# Nanobody design against a THAP4-like β-barrel protein

The target is a THAP4-like heme-binding β-barrel domain-containing protein from Neptunitalea, and the sequence used may be one domain of it. The site lies mostly on β-strands, where hydrophobic and charged side chains sit together. The binder is a 118-residue nanobody (VHH).

Target sequence: MSVTDVLLNDPEISFLTGTWEWRETKFVDSAAPLLVHYKRLANSKHTYHIHIAANGVILYLKDNEIFNEQEIIEIRKIQNIEANSLLLHVLEDNEPRIIEMQRLYLDDVMNVPYEFPYTKKDNGTYNWFYKVK

Starting nanobody: QVQLQESGGGLVQPGGSLRLSCAASGSTSSIEFMGWYRQVPGKERELVATIFSGGRTNFADSARGRFTISRGNAKNTVYLQMNNLKPEDTAVYYCWSMSSGGGFTKTWGQGTQVTVSS

In silico complex, binder last:
Amino acid sequence: MSVTDVLLNDPEISFLTGTWEWRETKFVDSAAPLLVHYKRLANSKHTYHIHIAANGVILYLKDNEIFNEQEIIEIRKIQNIEANSLLLHVLEDNEPRIIEMQRLYLDDVMNVPYEFPYTKKDNGTYNWFYKVK
Amino acid sequence: QVQLQESGGGLVQPGGSLRLSCAASGSTSSIEFMGWYRQVPGKERELVATIFSGGRTNFADSARGRFTISRGNAKNTVYLQMNNLKPEDTAVYYCWSMSSGGGFTKTWGQGTQVTVSS
């Protein structure tokens, strides 16, 4: 089944299509897990968006300007205790990468751990995006 | 943990062919994709080919049309078929894999030398 077919028709994947606005990032310090820090759009000098098109292109935007582009090659579904994760196998400048995206149960909120805009992997880094209406 | 073992390198004349193999062992169920990089001394490693878990493939421009990548039947074994070899294909070829979990771990093989010379 093609990437376009699943982005249009698979209800567990099709929610990805559209434009997503970054609103907050939660950082959880692994050495002090009760210590939680937030970075929020209200306190940021920049805006960040992810646009996912049904043709499998991902665009990354800072201050409404595209600065990065990826092509989705395939999407794998995985389940964990907290949420269903999607692993997007992508090409970025012909280099293969994996991008994880999770739909959160409470709202139309997408979690993009570690990838954008905050990427540190030695802390829990949870970038929360909301679909633009 | 994933371990990768390459084989099939050697000396070949221009226009010849070689088939590289990469056998994965250990925690192979976590592998999301595998592929090949190559490295000429003094230069950075460069991508040659990738095969994704769903079977789709990707190639560097220098390899497209001359190389194919495939997966073995029941094992996490990957093959790189290299045809119409040129002197500029001379390099150490590294198998590599990307595994899921814990931040997506990369694993590299030790490399196999390919030399294209008359």
């Amino acid at each position: 089944m093609s990437v376009t077919d699943v982005l249009l028709n698979d209800p567990e994947i099709s929610f990805l299509t559209g434009t997503w606005e970054w609103r907050e990032t939660k950082f959880v310090d692994s050495a002090a897990p009760l210590l939680v820090h937030y970075k929020r759009l209200a306190n940021s000098k920049h805006t960040y968006h992810i646009h996912i098109a049904a043709n499998g292109v991902i665009l990354y935007l800072k201050d409404n300007e595209i600065f990065n582009e990826q092509e989705i090659i395939e999407i794998r579904k995985i389940q964990n205790i907290e949420a269903n994760s999607l692993l997007l196998h992508v090409l970025e400048d012909n280099e293969p990468r994996i991008i994880e995206m999770q739909r959160l149960y409470l709202d139309d909120v997408m979690n993009v751990p570690y990838e954008f805009p905050y990427t540190k992997k030695d802390n829990g880094t949870y970038n929360w995006f909301y679909k633009v209406k | 943990q994933v371990q990768l073992q390459e084989s099939g390198g050697g000396l070949v004349q221009p226009g010849g062919s070689l088939r590289l193999s990469c056998a994965a062992s250990g925690s192979t169920s976590s592998i999301e994709f595998m592929g090949w990089y190559r490295q000429v001394p003094g230069k950075e490693r460069e991508l040659v080919a990738t095969i994704f878990s769903g079977g789709r493939t990707n190639f560097a421009d220098s390899a497209r049309g001359r190389f194919t990548i495939s997966r073995g039947n029941a094992k996490n074994t990957v093959y790189l078929q290299m045809n119409n070899l040129k002197p500029e294909d001379t390099a150490v070829y590294y198998c590599w894999s990307m595994s899921s979990g814990g931040g997506f771990t990369k694993t590299w093989g030790q490399g196999t030398q390919v030399t294209v010379s008359s």

Numbering is sequential along each chain rather than following an antibody scheme. All structures and binding changes here are computational predictions, not observations. Each round makes one change to the nanobody and compares it with the working design, the best so far.

## Round 1: F52W

F52, in CDR2, rests against the target's I73, H89 and P96. F52W is expected to reduce affinity sharply, and the variant yields no reliable complex. The larger indole may not fit among those three residues.

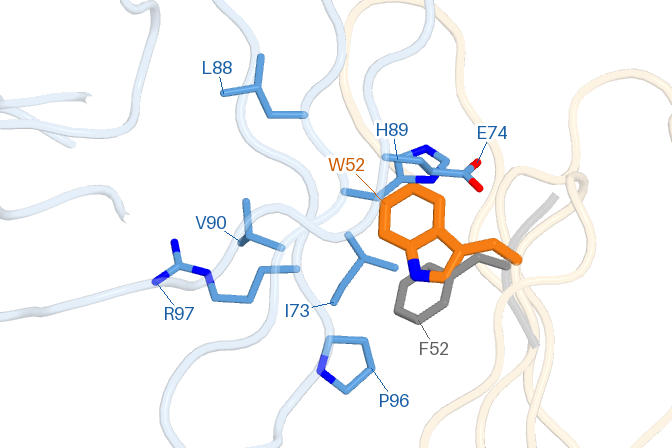
F52W overlaid on the earlier pose near target I73, H89 and P96, with the old side chain gray, the new one orange and target residues blue. Each close-up shows one of several predicted models, with close polar atoms joined by dashes; only those that persist from model to model count as bonds in the text.

## Round 2: G103D

G103, in CDR3, has no consistent contact with the target. With G103D, predicted affinity is essentially unchanged, and the starting design stays. The aspartate finds no steady partner either, so its charge probably faces solvent.

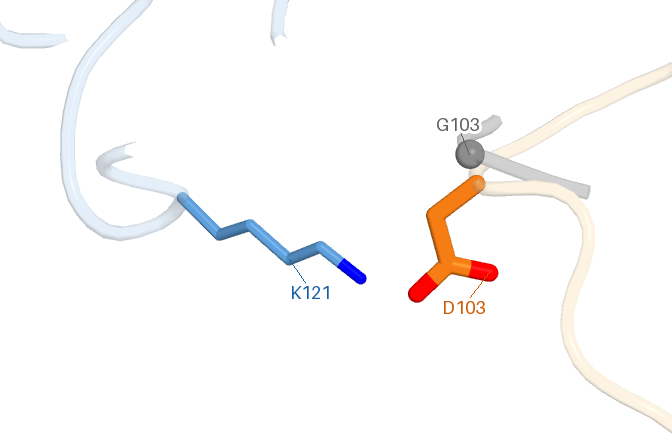
G103D and the target's K121.

## Round 3: F59R

F59, in CDR2, hydrogen-bonds through its backbone to the target's N94. The modelled interface deteriorates severely with F59R, leaving no dependable binding mode. Arginine has the same backbone, so the contacts do not explain this. The ring may support the nanobody's own local structure.

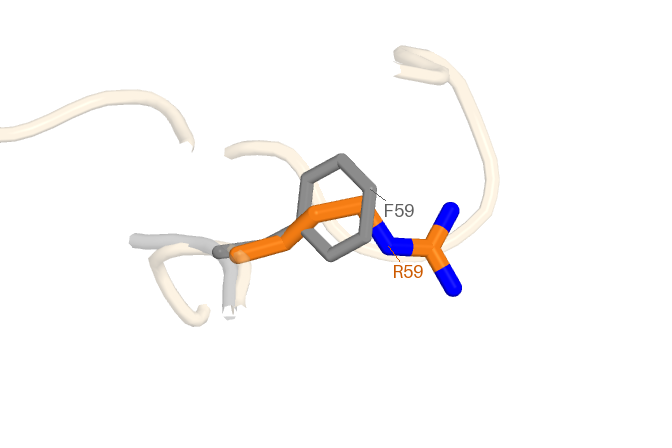
F59R, with no target residue close enough to draw.

## Round 4: F52I

F52I puts a β-branched aliphatic side chain where the ring meets the target's I73, H89 and P96. A large drop in affinity is expected, and no convincing complex emerges. Since tryptophan also fares badly, shape seems to matter beyond hydrophobicity.

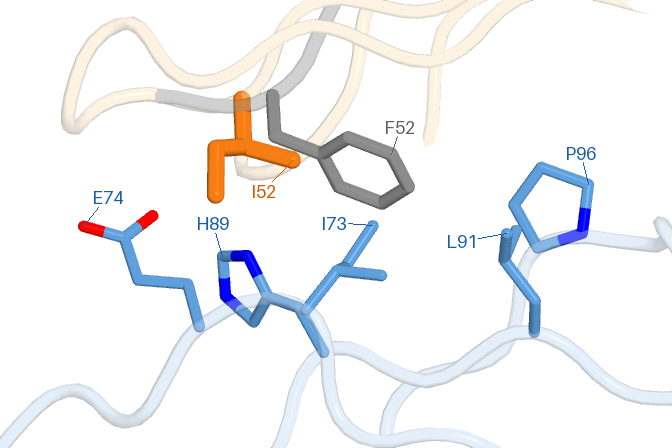
F52I among the target's I73, H89, L91 and P96.

## Round 5: F33W

F33, in CDR1, lies against the target's P96, R97 and I98. F33W makes the modelled interface deteriorate greatly, and the nanobody's placement becomes uncertain. There may be too little room over this strand for a double ring.

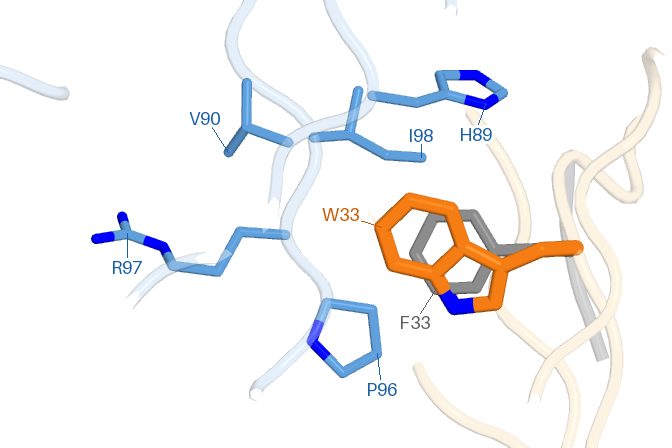
F33W beside the target's P96, R97 and I98.

## Round 6: G103Q

G103Q gives the contact-free CDR3 glycine a longer, neutral polar side chain. The modelled interface holds about level, and the change is not kept. Glutamine only grazes the target's K121, which suggests a position at the edge of the site.

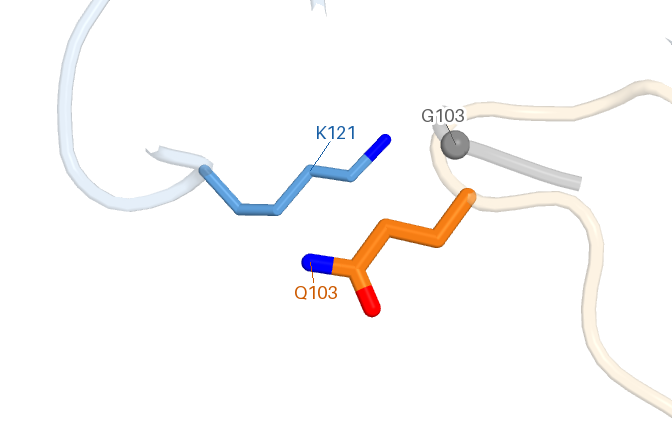
G103Q and the target's K121.

## Round 7: F33L

F33L replaces the ring lying on the target's P96, R97 and I98 with a smaller hydrophobic side chain. This is expected to enhance affinity, and it enters the working design. L33 sits against the target's H89 and I98, while the nanobody's F52 loses its contact with P96. The order of leucine over phenylalanine over tryptophan suggests a tight space that suits a compact group.

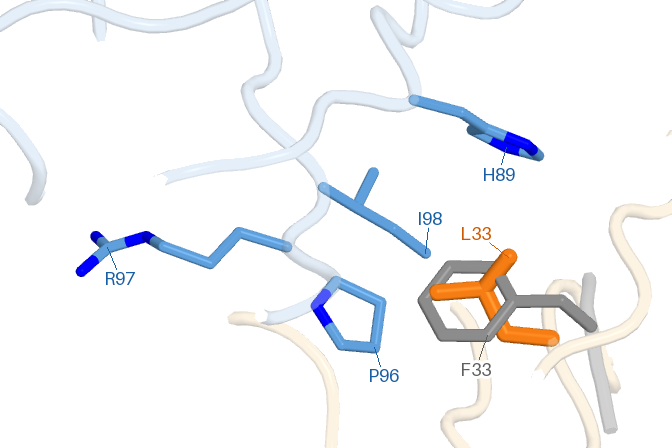
F33L with the target's H89, P96, R97 and I98.

## Round 8: E32D

E32, in CDR1, forms a salt bridge with the target's R76, hydrogen-bonds to H89, and lies along R76, L87 and I98. E32D, which shortens it by one methylene, is expected to reduce affinity, so glutamate stays.

D32 touches the target's H89 and I98 but loses the salt bridge, the hydrogen bond and the L87 contact. Elsewhere, the nanobody's F59 regains its backbone bond to N94, which had faded in the working design. The charge is the same, so the likely problem is reach.

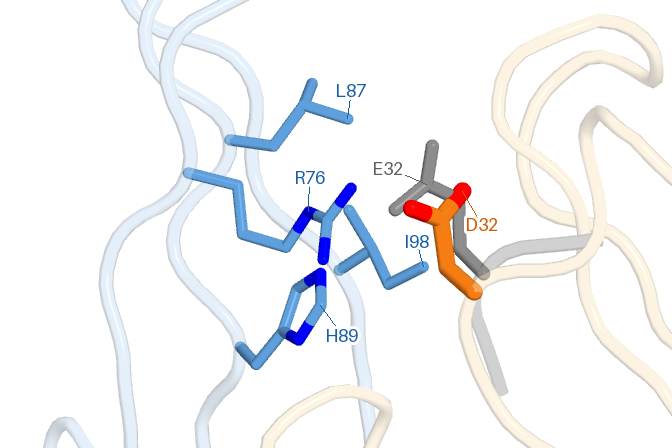
E32D with the target's R76, L87, H89 and I98.

## Round 9: F59I

In the working design, F59 only brushes the target's N94. With F59I the modelled interface deteriorates drastically, and no trustworthy arrangement remains. Again the contacts offer no explanation. Both a charged and an aliphatic replacement fare poorly, consistent with a structural role for the ring.

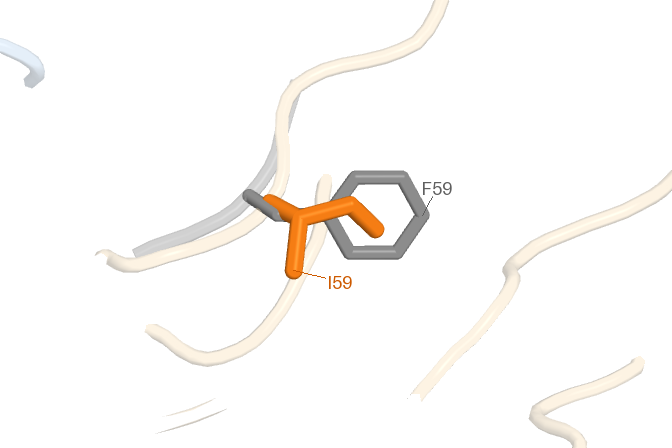
F59I, with no target residue within drawing range.

## Round 10: F52D

F52 now contacts the target's I73 and H89. F52D is expected to reduce affinity greatly and gives no well-defined complex. Aspartate probably leaves the ring's space unfilled, and it brings a charge to a largely nonpolar patch near the target's acidic E74.

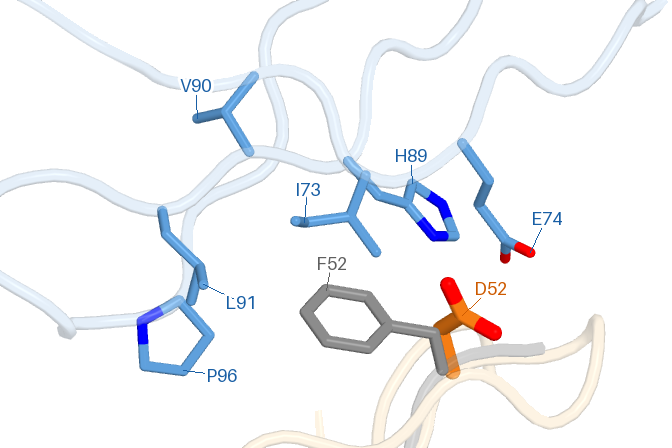
F52D overlaid on the earlier pose near the target's I73, E74, H89 and P96.

## Round 11: S53F

S53, in CDR2, hydrogen-bonds to the target's E74 and R76, with a further backbone bond to E74. The modelled interface improves greatly with S53F, and the working design becomes F33L/S53F.

F53 keeps the backbone bond and lies against the target's R76. The nanobody's F52 also recovers its P96 contact, and F59 its backbone bond to N94. An aromatic face suits arginine, through stacking or cation–π attraction, and this plausibly outweighs serine's hydrogen bonds, which must compete with water.

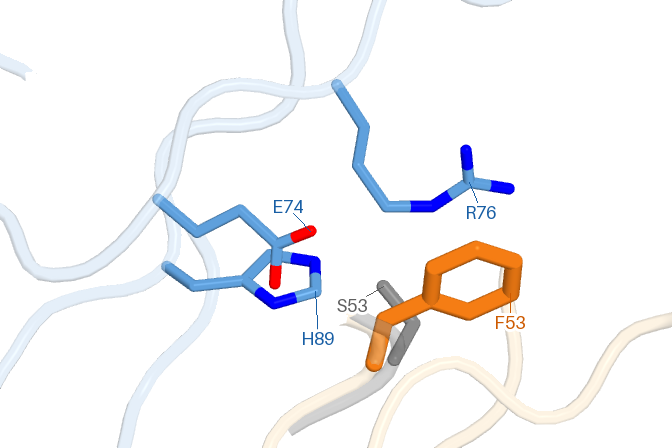
S53F with the target's E74, R76 and H89.

## Round 12: N58H

N58, in CDR2, touches the target's L91 and hydrogen-bonds to both the backbone and side chain of N94. N58H leaves expected affinity about where it was and is not adopted.

H58 keeps the L91 contact and the bond to the N94 backbone, but meets the N94 side chain without a hydrogen bond. The nanobody's R56 gains a bond to the backbone of target I73, while its L47 and F59 lose their hold on N94. These shifts may roughly cancel.

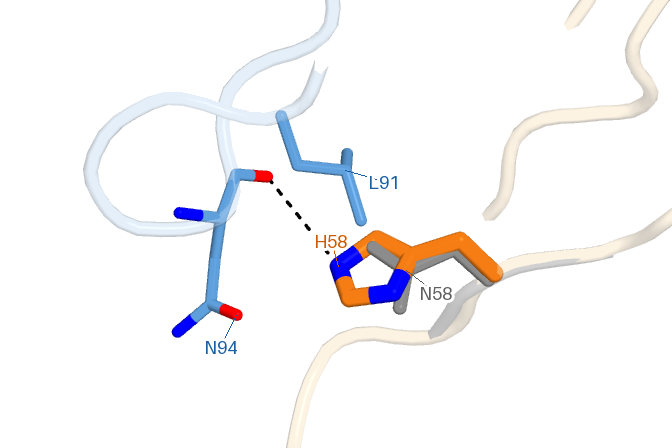
N58H with the target's L91 and N94.

## Round 13: F53L

F53 covers the target's R76 and bonds to E74 through its backbone. A steep loss of affinity is expected from F53L, so phenylalanine stays. L53 still touches R76, but the E74 bond disappears, as does the contact between the nanobody's L47 and target N94. Hydrophobic bulk alone seems insufficient, and a flat ring may seat the loop better.

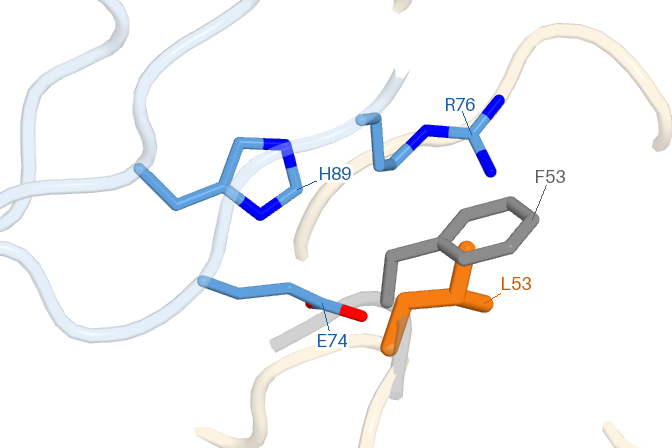
F53L with the target's E74, R76 and H89.

## Round 14: F52I

F52I is now tried on the F33L/S53F design, where F52 touches the target's I73, H89, L91 and P96. The modelled interface deteriorates badly, with no credible complex. The changes at neighbouring positions apparently do not relieve the need for this ring.

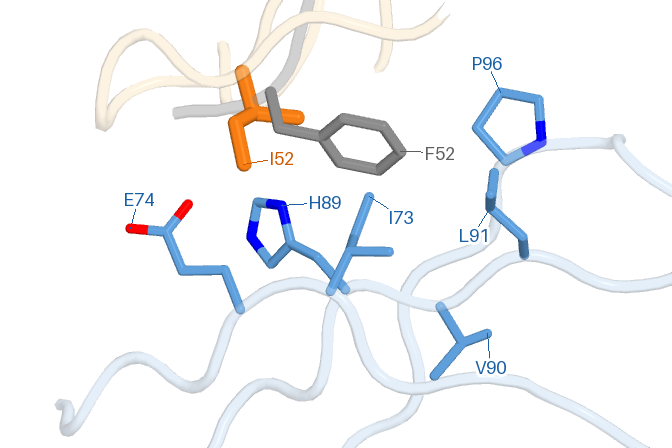
F52I among the target's I73, H89, L91 and P96.

## Round 15: F52M

F52M offers the target's I73, H89, L91 and P96 a flexible, unbranched side chain in place of the ring. It is expected to reduce affinity heavily, and the nanobody settles into no reliable position. Methionine is close to phenylalanine in size but probably cannot reproduce its rigid, flat surface.

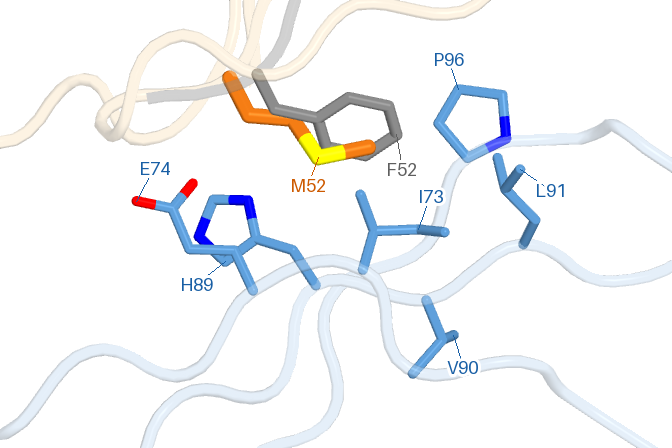
F52M among the target's I73, H89, L91 and P96.

## Round 16: F53Y

F53Y adds a hydroxyl to the ring on the target's R76, at the residue whose backbone binds E74. The modelled interface neither improves nor deteriorates appreciably, and F53 is retained. Y53 preserves both contacts, supporting the idea that the aromatic ring is what counts.

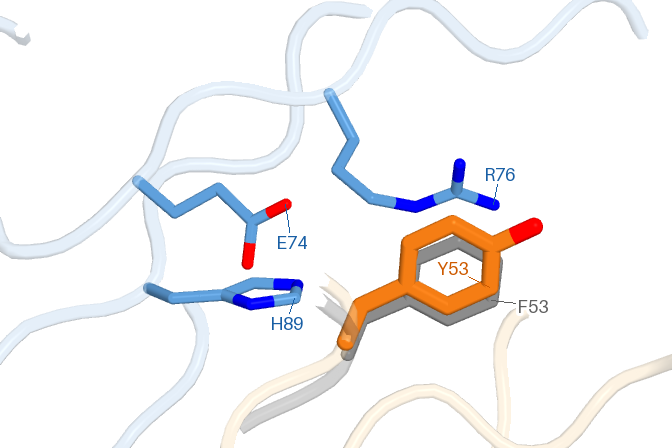
F53Y with the target's E74, R76 and H89.

## Round 17: F52L

F52L sets leucine where the ring meets the target's I73, H89, L91 and P96. Expected affinity falls sharply, and the complex cannot be modelled with confidence. With larger, aliphatic and charged replacements all faring poorly, this patch appears closely matched to a phenyl ring.

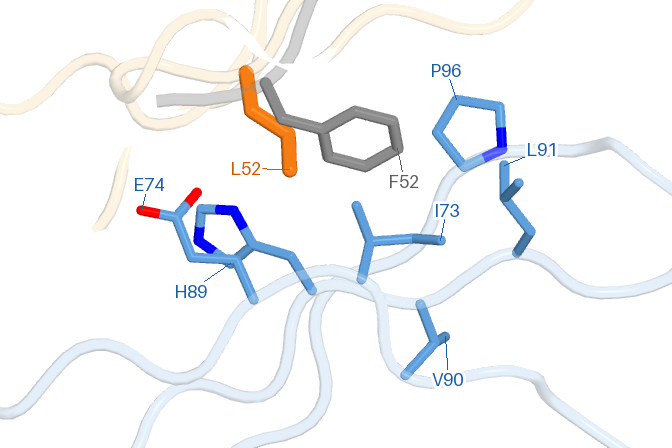
F52L overlaid on the earlier pose near the target's I73, H89, L91 and P96.

## Round 18: W96M

The nanobody's W96, at the base of CDR3, rests on the target's P96. W96M is expected to enhance affinity and joins the working design. M96 makes only glancing contact with the proline, so direct contacts do not explain the gain. Removing bulk may let the surrounding residues settle more closely.

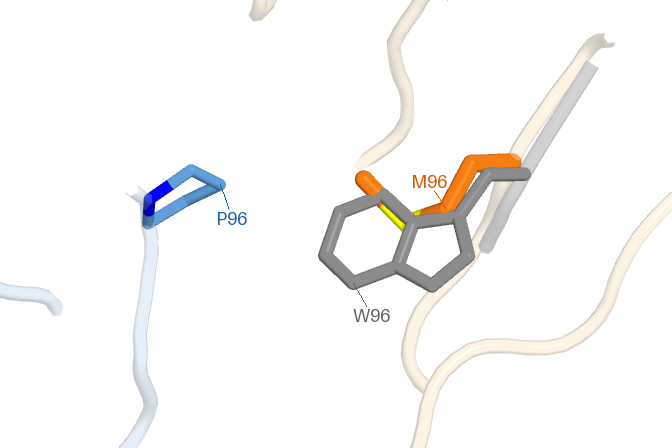
The nanobody's W96M and the target's P96.

## The resulting design

The best design overall is F33L/S53F/W96M. Its modelled interface is greatly improved over the start and is predicted with confidence.

Final nanobody: QVQLQESGGGLVQPGGSLRLSCAASGSTSSIELMGWYRQVPGKERELVATIFFGGRTNFADSARGRFTISRGNAKNTVYLQMNNLKPEDTAVYYCMSMSSGGGFTKTWGQGTQVTVSS

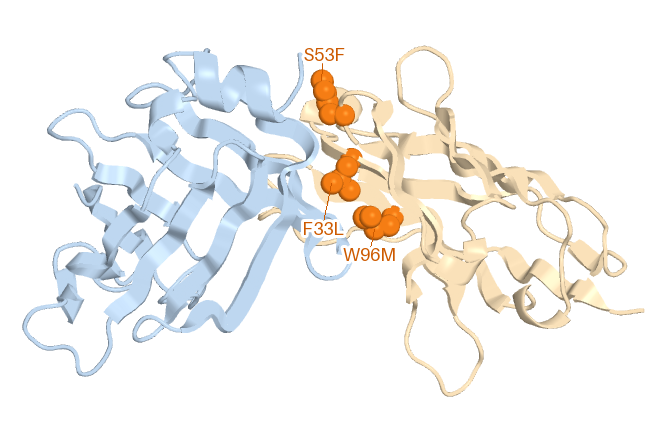
The final complex, with the target pale blue, the nanobody pale orange and the changed side chains as orange spheres.

## What this target wants from a binder

The predictions favor an interface built around CDR2. Nanobody position 52 needs phenylalanine against the target's I73, H89, L91 and P96. Position 53 does best with phenylalanine or tyrosine over the target's R76, keeping its backbone bond to E74. Position 58 accepts asparagine or histidine beside the target's N94, and phenylalanine is favored at 59 although only its backbone binds.

In CDR1, the predictions favor glutamate at 32, long enough to reach the target's R76 and H89, and a compact leucine at 33, over P96 and I98. In CDR3, methionine is preferred to tryptophan at 96, while 103 is indifferent to the changes tried. The nanobody's Y37, L47, T50, G54, R56, M98 and F104 also contact the target, but their preferences are untested.

The predictions argue against replacing F52 or F59, shortening E32, enlarging position 33, or putting leucine in place of the ring at 53.